# Designing a minibinder against Blc

The target is the bacterial outer membrane lipoprotein Blc.

Target sequence: MNKIKCFLLTITLFSLSACTSPPEGITAVKNFDLQKYQGKWYEIARLNHSFEEGMEQVTANYTINDDGTVKVINKGYITKEQQWKNAQGLAKFVGDSDIGHFKVSFFGPFYGAYVIFELEQADYQYAFITSYNKDYLWFLSRTPQVGDELKEHFLKTVKDLGFATEQIIWVKQK

Starting binder sequence: QSWAELTLAEQFARTAKEKGLKKVTQAEAMEIFEEVVEKAPSVEKVRAQAFELWGYIAMHFLRDDQ

A model of the two together, with the target as the first chain:
């Protein structure tokens, strides 16, 4: 490996390892219960990125592995291509297991942050998640549709936290 | 559109297409990922786009393990 390749690979590894911290002003939920968080989640809204460009019917499924890590299955339908896409990942707690802050890997030695900053407490019916910066935002629900009051709460909450609410995509679910 | 105007994800997709690859193994993904990062015009572009490139590869190019 020449010096230029080694230098660029080192910068890439450093950049991606810094991707596990939450954005400024965002705090992960406490008293988190991973057993209750398991199962299927529907994506109600997102800020758009190439991961999910043009996707609808986006879902995530979380299953606890025997070693306490989490299997992640993300699935979405690209209408323009008439194709389903999926990605499998592995999530680990960054810190204590009662804080809703994970690092997720899909391949290689890289991890991305998964920071739950709001979670409905009675039944975990909805969650708001970001990654290492505020360009990433997901609104997840146990149901494919949610009421207008919850949508309004989501928009106000994330606007007050500095997310670009004018760029939110409301995801079409079946 | 020039190469420099493409995102790193678009550069990956073009490179994979030039190699005749619609899907990639993890080893092929890492090889092309390193090539795209090595050709990047600045450290700032890598810092800004490497995470998005990584997720893009995972969703659109990796072969299913099933």

All structures and binding effects described here come from computation, and none has been measured in a laboratory.

1. What happens with lysine in place of Arg47 and valine in place of Ile57, both in the binder's third helix? Predicted affinity decreases. In the starting design, Arg47 grazes target Ser15 and Ile57 rests against target Phe107. The variant cannot be placed reliably on Blc, so its contacts are unknown, but the shorter valine may reach that ring less well. The starting design remains the current lead.

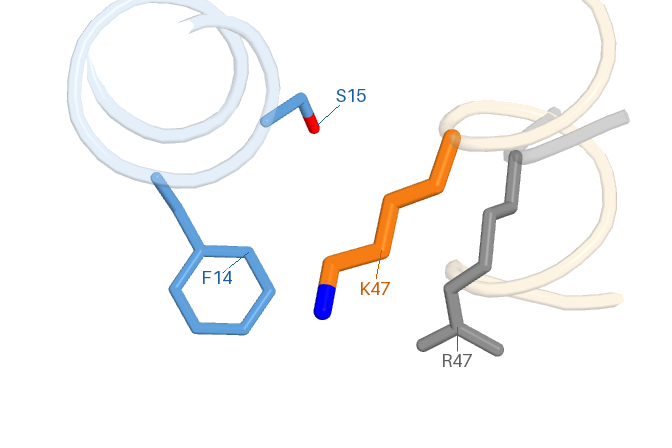
Lysine in place of binder Arg47 near target Phe14 and Ser15, with the old side chain gray, the new one orange and target residues blue. Here and below, any dashes link polar atoms that lie close in one sampled model; the discussion ignores those that don't recur across predictions.

2. How does the binder fare with asparagine in place of Glu38, tyrosine in place of Arg47 and tryptophan in place of Leu62? Its predicted affinity decreases sharply. Glu38, in the second helix, lies against target Lys5, while the loop residue Leu62 meets target Phe107. Tryptophan could be too bulky there, though without a dependable model of the new complex, any of the substitutions could be responsible.

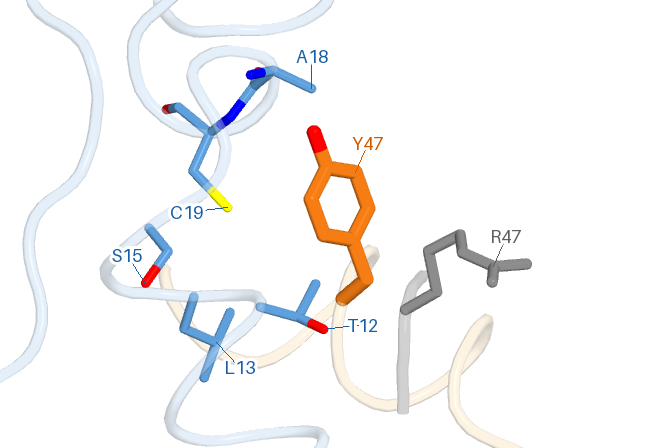
Tyrosine in place of binder Arg47, near target Thr12, Ser15 and Cys19.

3. What about threonine in place of Phe33, leucine in place of Val43 and isoleucine in place of Glu52? The result is a large decrease in predicted affinity. In the current lead, Phe33 touches target Thr12 and Phe110, Val43 touches target Ile11, and Glu52 hydrogen bonds to target His49 and Ser50. The new arrangement is uncertain, but isoleucine's side chain cannot form hydrogen bonds, a plausible part of the cost.

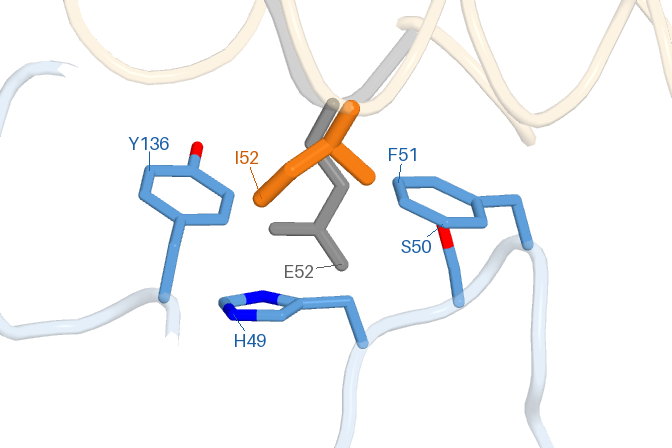
Isoleucine in place of binder Glu52, with target His49, Ser50, Phe51 and Tyr136.

4. What follows from valine in place of Ala29, glutamate in place of Arg47 and glutamate in place of Gly55? Predicted affinity decreases. Ala29 sits against target Phe107, and Gly55, in the third helix, just reaches target Phe51. No trustworthy placement emerges for the variant. One possibility is that glutamate at 55 brings a charge against an aromatic surface that cannot compensate for the water it sheds.

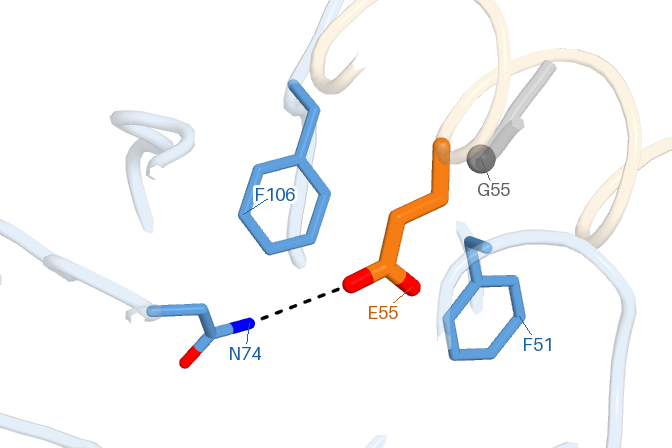
Glutamate in place of binder Gly55, near target Phe51, Asn74 and Phe106.

5. How do valine in place of Glu38 and valine in place of His60 affect the design? Together they decrease predicted affinity. Glu38 normally meets target Lys5, and His60 hydrogen bonds to the target backbone at Ser50 and Phe51. Valine offers neither a complementary charge nor a polar group, which may explain the result, although the new contacts are unresolved.

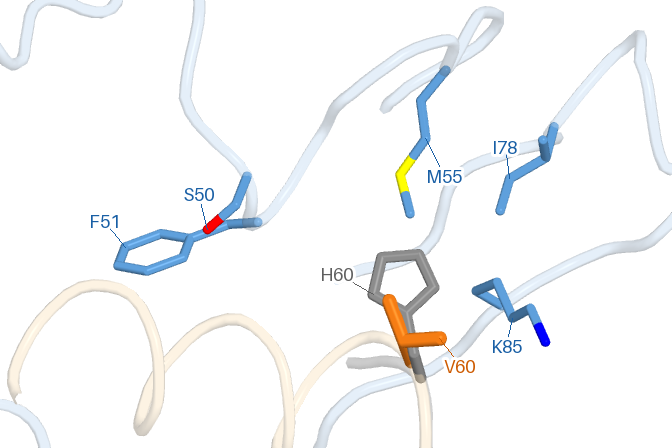
Valine in place of binder His60, with target Ser50, Phe51 and Met55.

6. What comes of leucine in place of Phe33 and leucine in place of Glu52? Predicted affinity decreases steeply, and the binder's position becomes uncertain. As in round 3, the design gives up both the aromatic ring beside target Phe110 and the carboxylate that bonds to target His49 and Ser50. At least one probably matters, but neither round separates them.

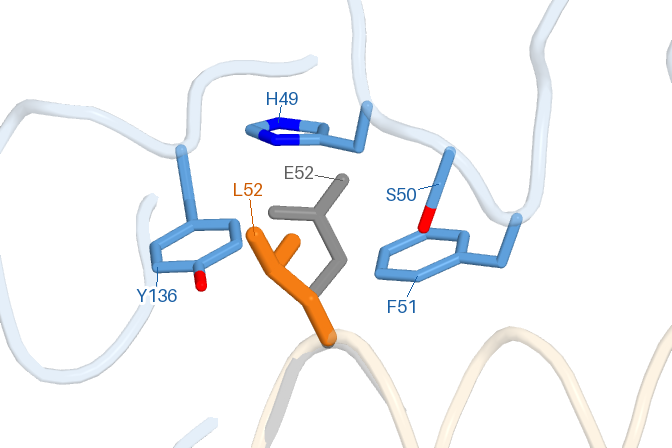
Leucine in place of binder Glu52, beside target His49, Ser50 and Tyr136.

7. What if the binder carries proline in place of Glu34, tryptophan in place of Glu38 and lysine in place of Phe51? There is a large decrease in predicted affinity. Binder Phe51, in the third helix, nestles among target Leu16, Cys19, Phe51, Gly112, Tyr132 and Tyr136. Lysine would put a charge in this mostly nonpolar pocket, and proline could distort the second helix near target Leu9. Both are inferences, since the variant has no reliable bound structure.

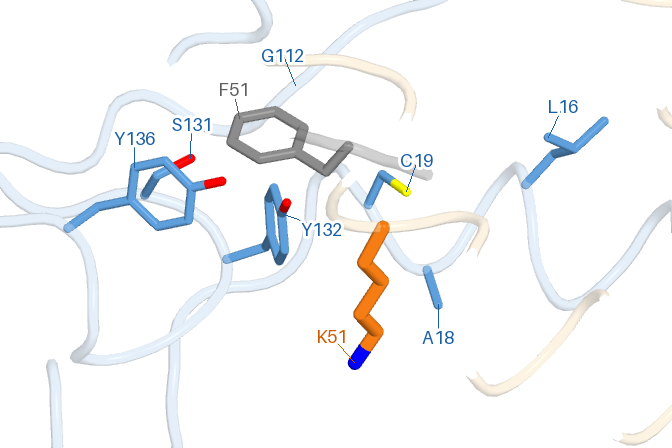
Lysine in place of binder Phe51, among target Leu16, Cys19, Tyr132 and Tyr136.

8. Where do valine in place of Ala9 and aspartate in place of Leu62 take the design? Predicted affinity decreases. Ala9, in the first helix, only brushes target Ser50, whereas Leu62 lies on target Phe107. The replacements' contacts cannot be established, but a short, charged aspartate seems a poor partner for that hydrophobic ring.

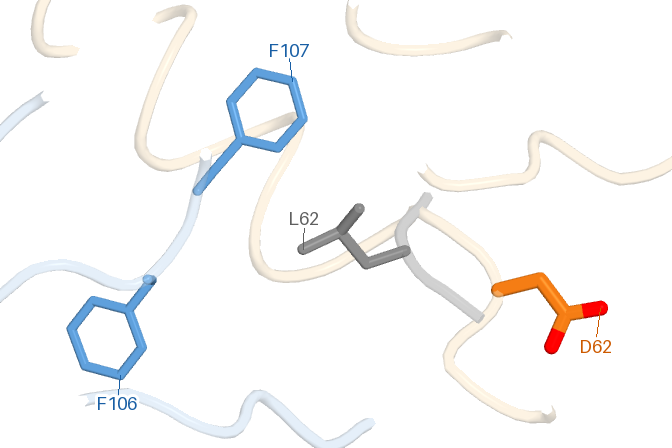
Aspartate in place of binder Leu62, near target Phe106 and Phe107.

9. What is the effect of isoleucine in place of Val46 and arginine in place of Tyr56? The pair decreases predicted affinity. Both positions belong to the third helix, with Val46 against target Thr12 and Tyr56 against target Ser50. Flexible arginine may cover the Ser50 loop less well than a flat ring, though the modelled complex is too uncertain to tell.

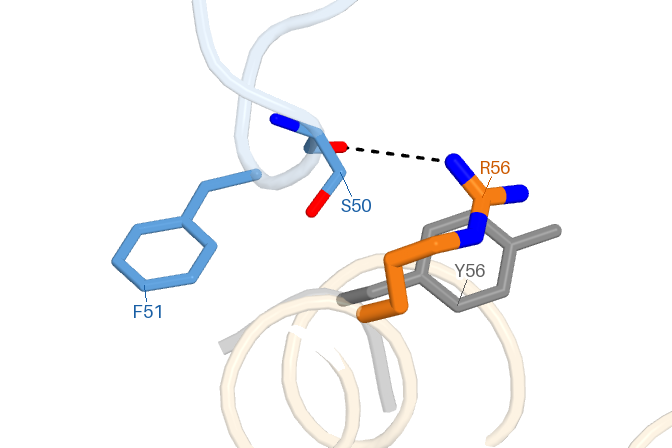
Arginine in place of binder Tyr56, beside target Ser50 and Phe51.

10. How does the design respond to isoleucine in place of Arg47 and glutamine in place of Ala58? Predicted affinity decreases greatly. Arg47 has little contact to lose, but Ala58 tucks its methyl group against target Phe106 and Phe107. The variant finds no convincing fit, perhaps because a longer, polar side chain crowds those rings.

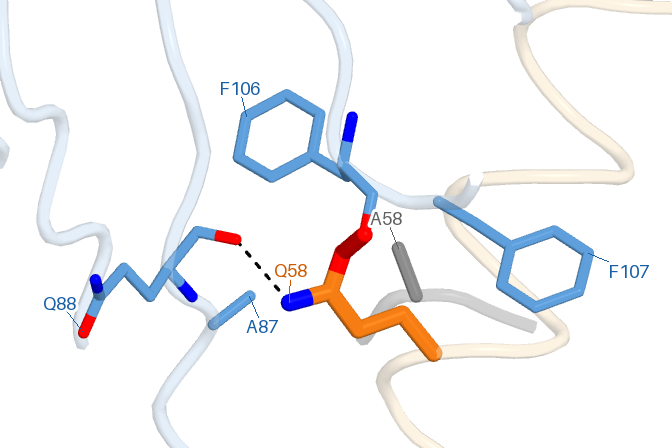
Glutamine in place of binder Ala58, with target Ala87, Phe106 and Phe107.

11. What happens with isoleucine in place of Val43 and arginine in place of Met59? A sharp decrease in predicted affinity follows. Val43 contacts target Ile11, while Met59, late in the third helix, lies across target Met55, Lys85, Asn86 and Ala87. Arginine might be repelled by target Lys85, which already has binder Lys23 nearby, but its placement is unreliable.

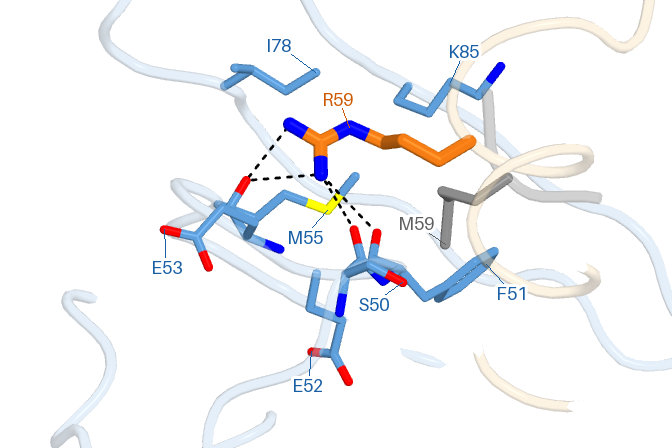
Arginine in place of binder Met59, near target Met55, Ile78 and Lys85.

12. What about valine in place of Ala29, alanine in place of Val37 and alanine in place of the binder's Phe51? Predicted affinity decreases heavily, leaving the starting design as the current lead. The alanines remove bulk beside target Thr12 and inside the pocket lined by target Tyr132 and Tyr136. No clear binding geometry results, but an underfilled pocket is a reasonable suspect.

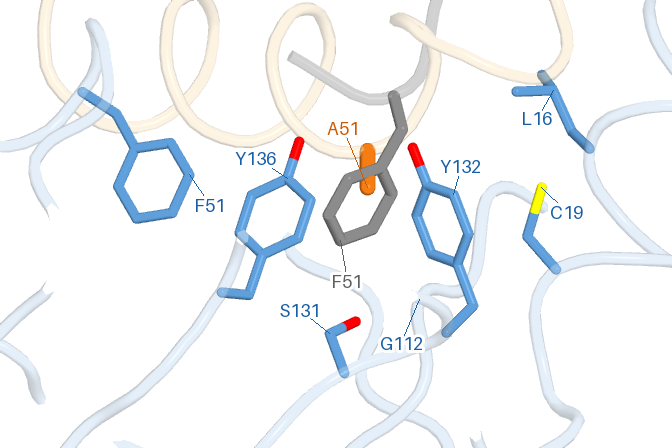
Alanine in place of binder Phe51, among target Phe51, Gly112, Tyr132 and Tyr136.

13. How does the binder fare with tryptophan in place of Phe51, threonine in place of Gly55 and phenylalanine in place of Tyr56? Predicted affinity increases, and this becomes the current lead. Trp51 keeps the pocket's aromatic partners, leaves target Leu16 and Cys19, reaches target Tyr111 and hydrogen bonds to the backbone of target Val104, which phenylalanine's ring cannot do. Thr55 presses on target Phe51 and Phe106, and Phe56 touches target Phe51 as well as Ser50. The binder shifts, gaining a hydrogen bond from its Ala48 backbone to target Tyr132, while its Met30, Glu38 and Val43 lose contacts. Fuller packing around the pocket may explain the gain, which belongs to the substitutions jointly.

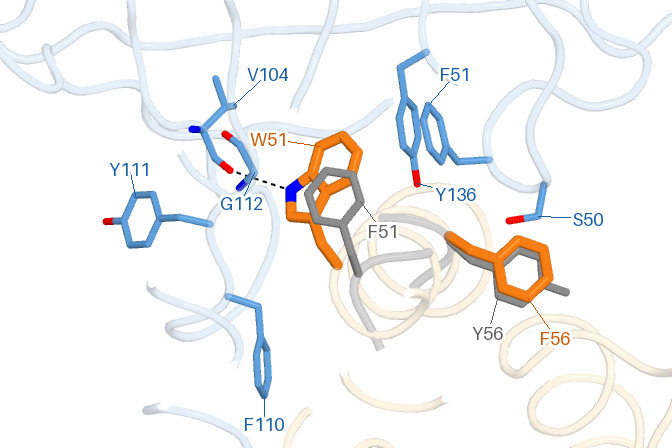
Tryptophan in place of binder Phe51 and phenylalanine in place of Tyr56, with target Ser50, Phe51, Val104 and Tyr111.

14. What follows from phenylalanine in place of Met30, glycine in place of Arg47 and leucine in place of Trp51? Predicted affinity decreases. The binder moves, Phe30 picks up target Phe107 and Phe110, and the backbones of Gly47 and Leu51 bond to target Tyr132. However, leucine loses tryptophan's contacts with target Phe51, Val104, Tyr111 and Gly112, and binder Glu52 loses its bond to target His49. The new contacts apparently cannot make up for a less well filled pocket.

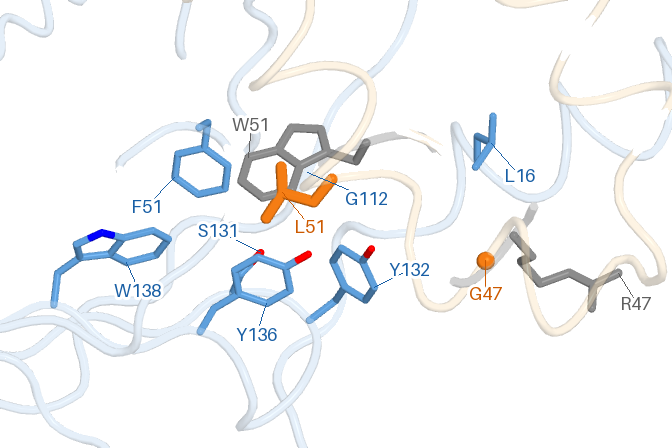
Leucine in place of binder Trp51 and glycine in place of Arg47, near target Phe51, Tyr132 and Tyr136.

15. What comes of aspartate in place of Phe33 and glutamate in place of Arg47? Predicted affinity decreases by a wide margin. In the current lead, Phe33 has no consistent target partner and Arg47 only skims target Leu16 and Cys19, so direct contacts explain little. The variant cannot be positioned with confidence, and aspartate might destabilize the binder's own second helix.

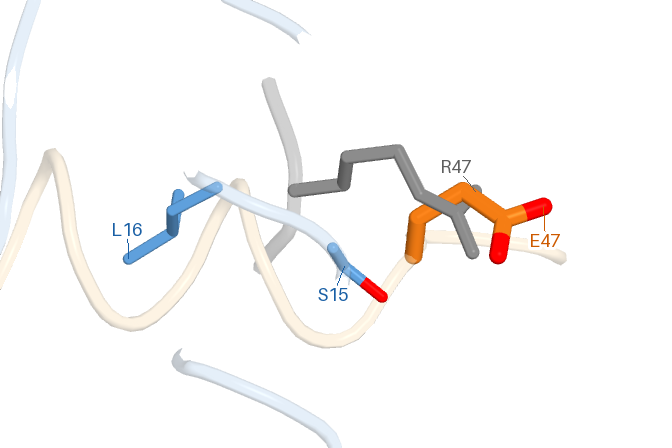
Glutamate in place of binder Arg47, overlaid on the current lead's bound position near target Ser15 and Leu16.

16. What if the second helix has leucine in place of Ala29 and asparagine in place of Glu34? These substitutions decrease predicted affinity. Neither original residue holds a steady target contact in the current lead. Leu29 now reaches target Phe107, but binder Gln26 loses that same ring, and Asn34 scarcely meets target Ile4 and Phe7. This exchange does not clearly account for the decrease.

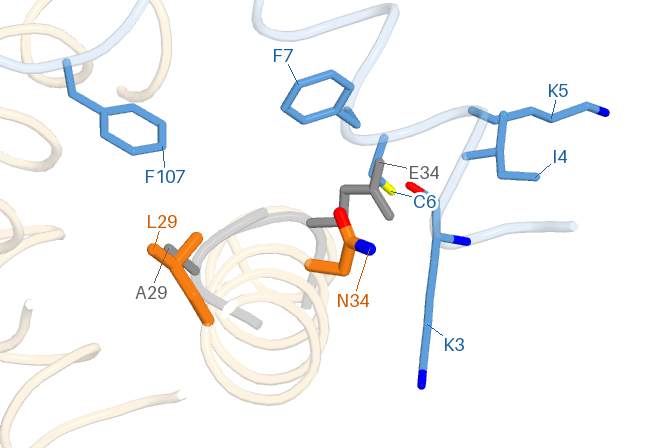
Asparagine in place of binder Glu34 and leucine in place of Ala29, with target Ile4, Phe7 and Phe107.

17. How do serine in place of Ala9 and proline in place of Val43 affect the design? They increase predicted affinity, and both join the current lead. Serine's hydroxyl turns a glancing contact with target Ser50 into a hydrogen bond. Position 43 has no steady target contact before or after, though proline may suit its place early in the third helix. Elsewhere, binder Glu34 meets target Leu8, and binder Ala50 and Trp51 meet target Phe110. Either substitution could contribute.

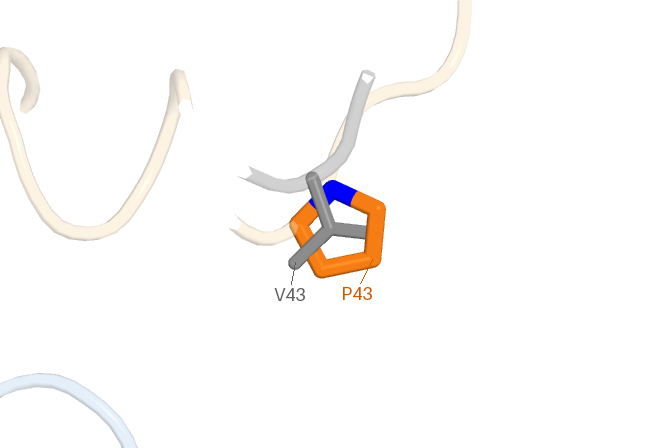
Proline in place of binder Val43, with no target residue close enough to show.

18. What is the effect of leucine in place of Phe56 and tryptophan in place of His60? Predicted affinity decreases sharply. Leu56 still touches target Ser50 and Phe51, while Trp60 keeps the bond to the target Phe51 backbone and adds packing against target Phe51, Met55, Ile78 and Lys85. Binder Ser9 loses its bond to target Ser50, and binder Arg47 leaves target Ser15. The larger ring may disturb the neighboring fit, but the contacts do not explain so large a decrease.

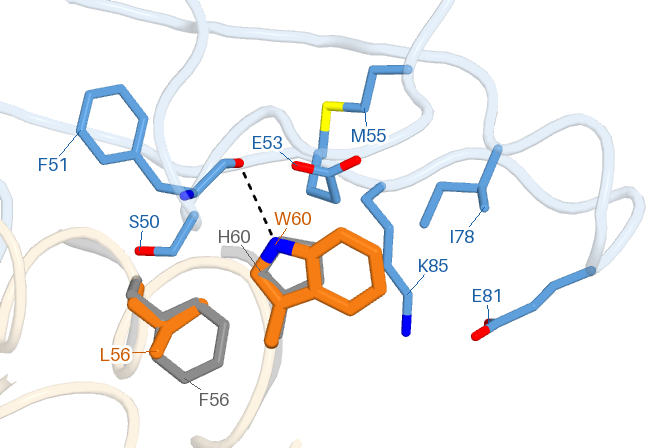
Tryptophan in place of binder His60 and leucine in place of Phe56, with target Ser50, Phe51, Met55 and Lys85.

19. What happens with asparagine in place of Gln26 and glycine in place of Trp54? Predicted affinity increases, making this the current lead. Both old side chains rest on target Phe107, with Trp54 also on target Phe110, whereas their replacements merely graze Phe107. Binder Met30 regains that ring and binder Met59 reaches target Asn74, although Arg47 and Trp51 lose target Ser15 and Phe110, respectively. Removing bulk may let neighboring residues settle better, but the contacts offer no firm explanation.

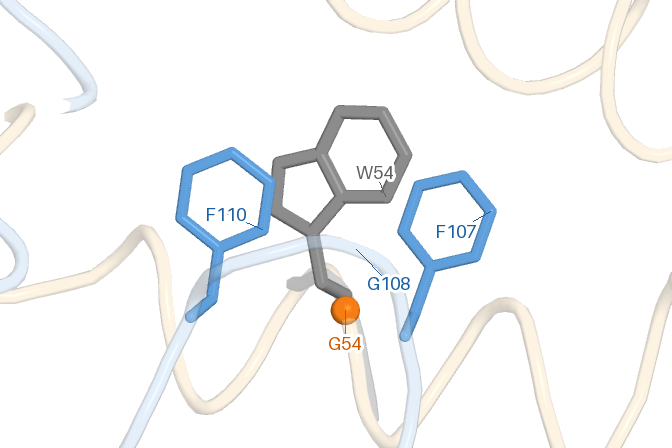
Glycine in place of binder Trp54, near target Phe107, Gly108 and Phe110.

The best design overall comes from round 19 and carries the substitutions of rounds 13, 17 and 19. It shows a large increase in predicted affinity over the start, and its interface is modelled with confidence.

Final binder sequence: QSWAELTLSEQFARTAKEKGLKKVTNAEAMEIFEEVVEKAPSPEKVRAQAWELGTFIAMHFLRDDQ

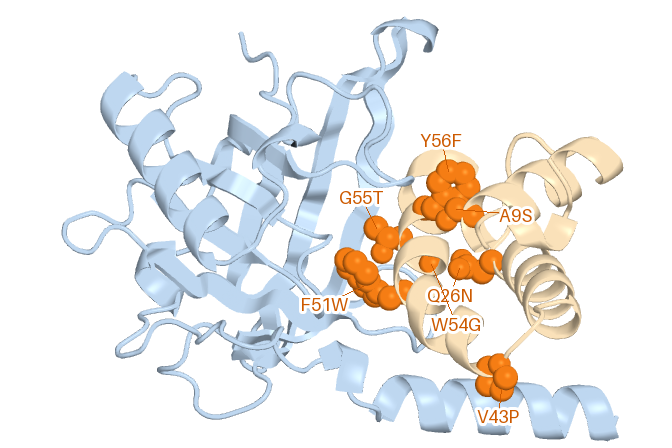
The final complex, with Blc pale blue, the binder pale orange and side chains that differ from the start as orange spheres.

The predictions favor an interface carried mainly by the binder's third helix. Position 51 suits a large aromatic side chain, with tryptophan filling the pocket of target Phe51, Tyr111, Gly112, Tyr132 and Tyr136 and bonding to the target Val104 backbone. Compact Thr55 and aromatic Phe56 extend the packing around target Phe51. The target loop from His49 to Phe51 suits hydrogen bonding partners, supplied by binder Ser9, Glu52 and His60.

Around target Phe106, Phe107 and Phe110, the favored binder surface is nonpolar: small alanines at 29 and 58, together with Met30, Phe33, Ile57 and Leu62. A large ring at 54 appears unnecessary. Flexible, uncharged Met59 covers the patch around target Met55 and Lys85.

The predictions disfavor designs with charges at binder positions 33, 51, 55, 56, 59 or 62, smaller residues at 51, aliphatic residues at 52, glutamine at 58, or valine or tryptophan at 60. Every design that replaces Arg47 also has lower predicted affinity, despite that residue's light contact with Blc. Because each round changes several residues, these preferences are inferred from combinations.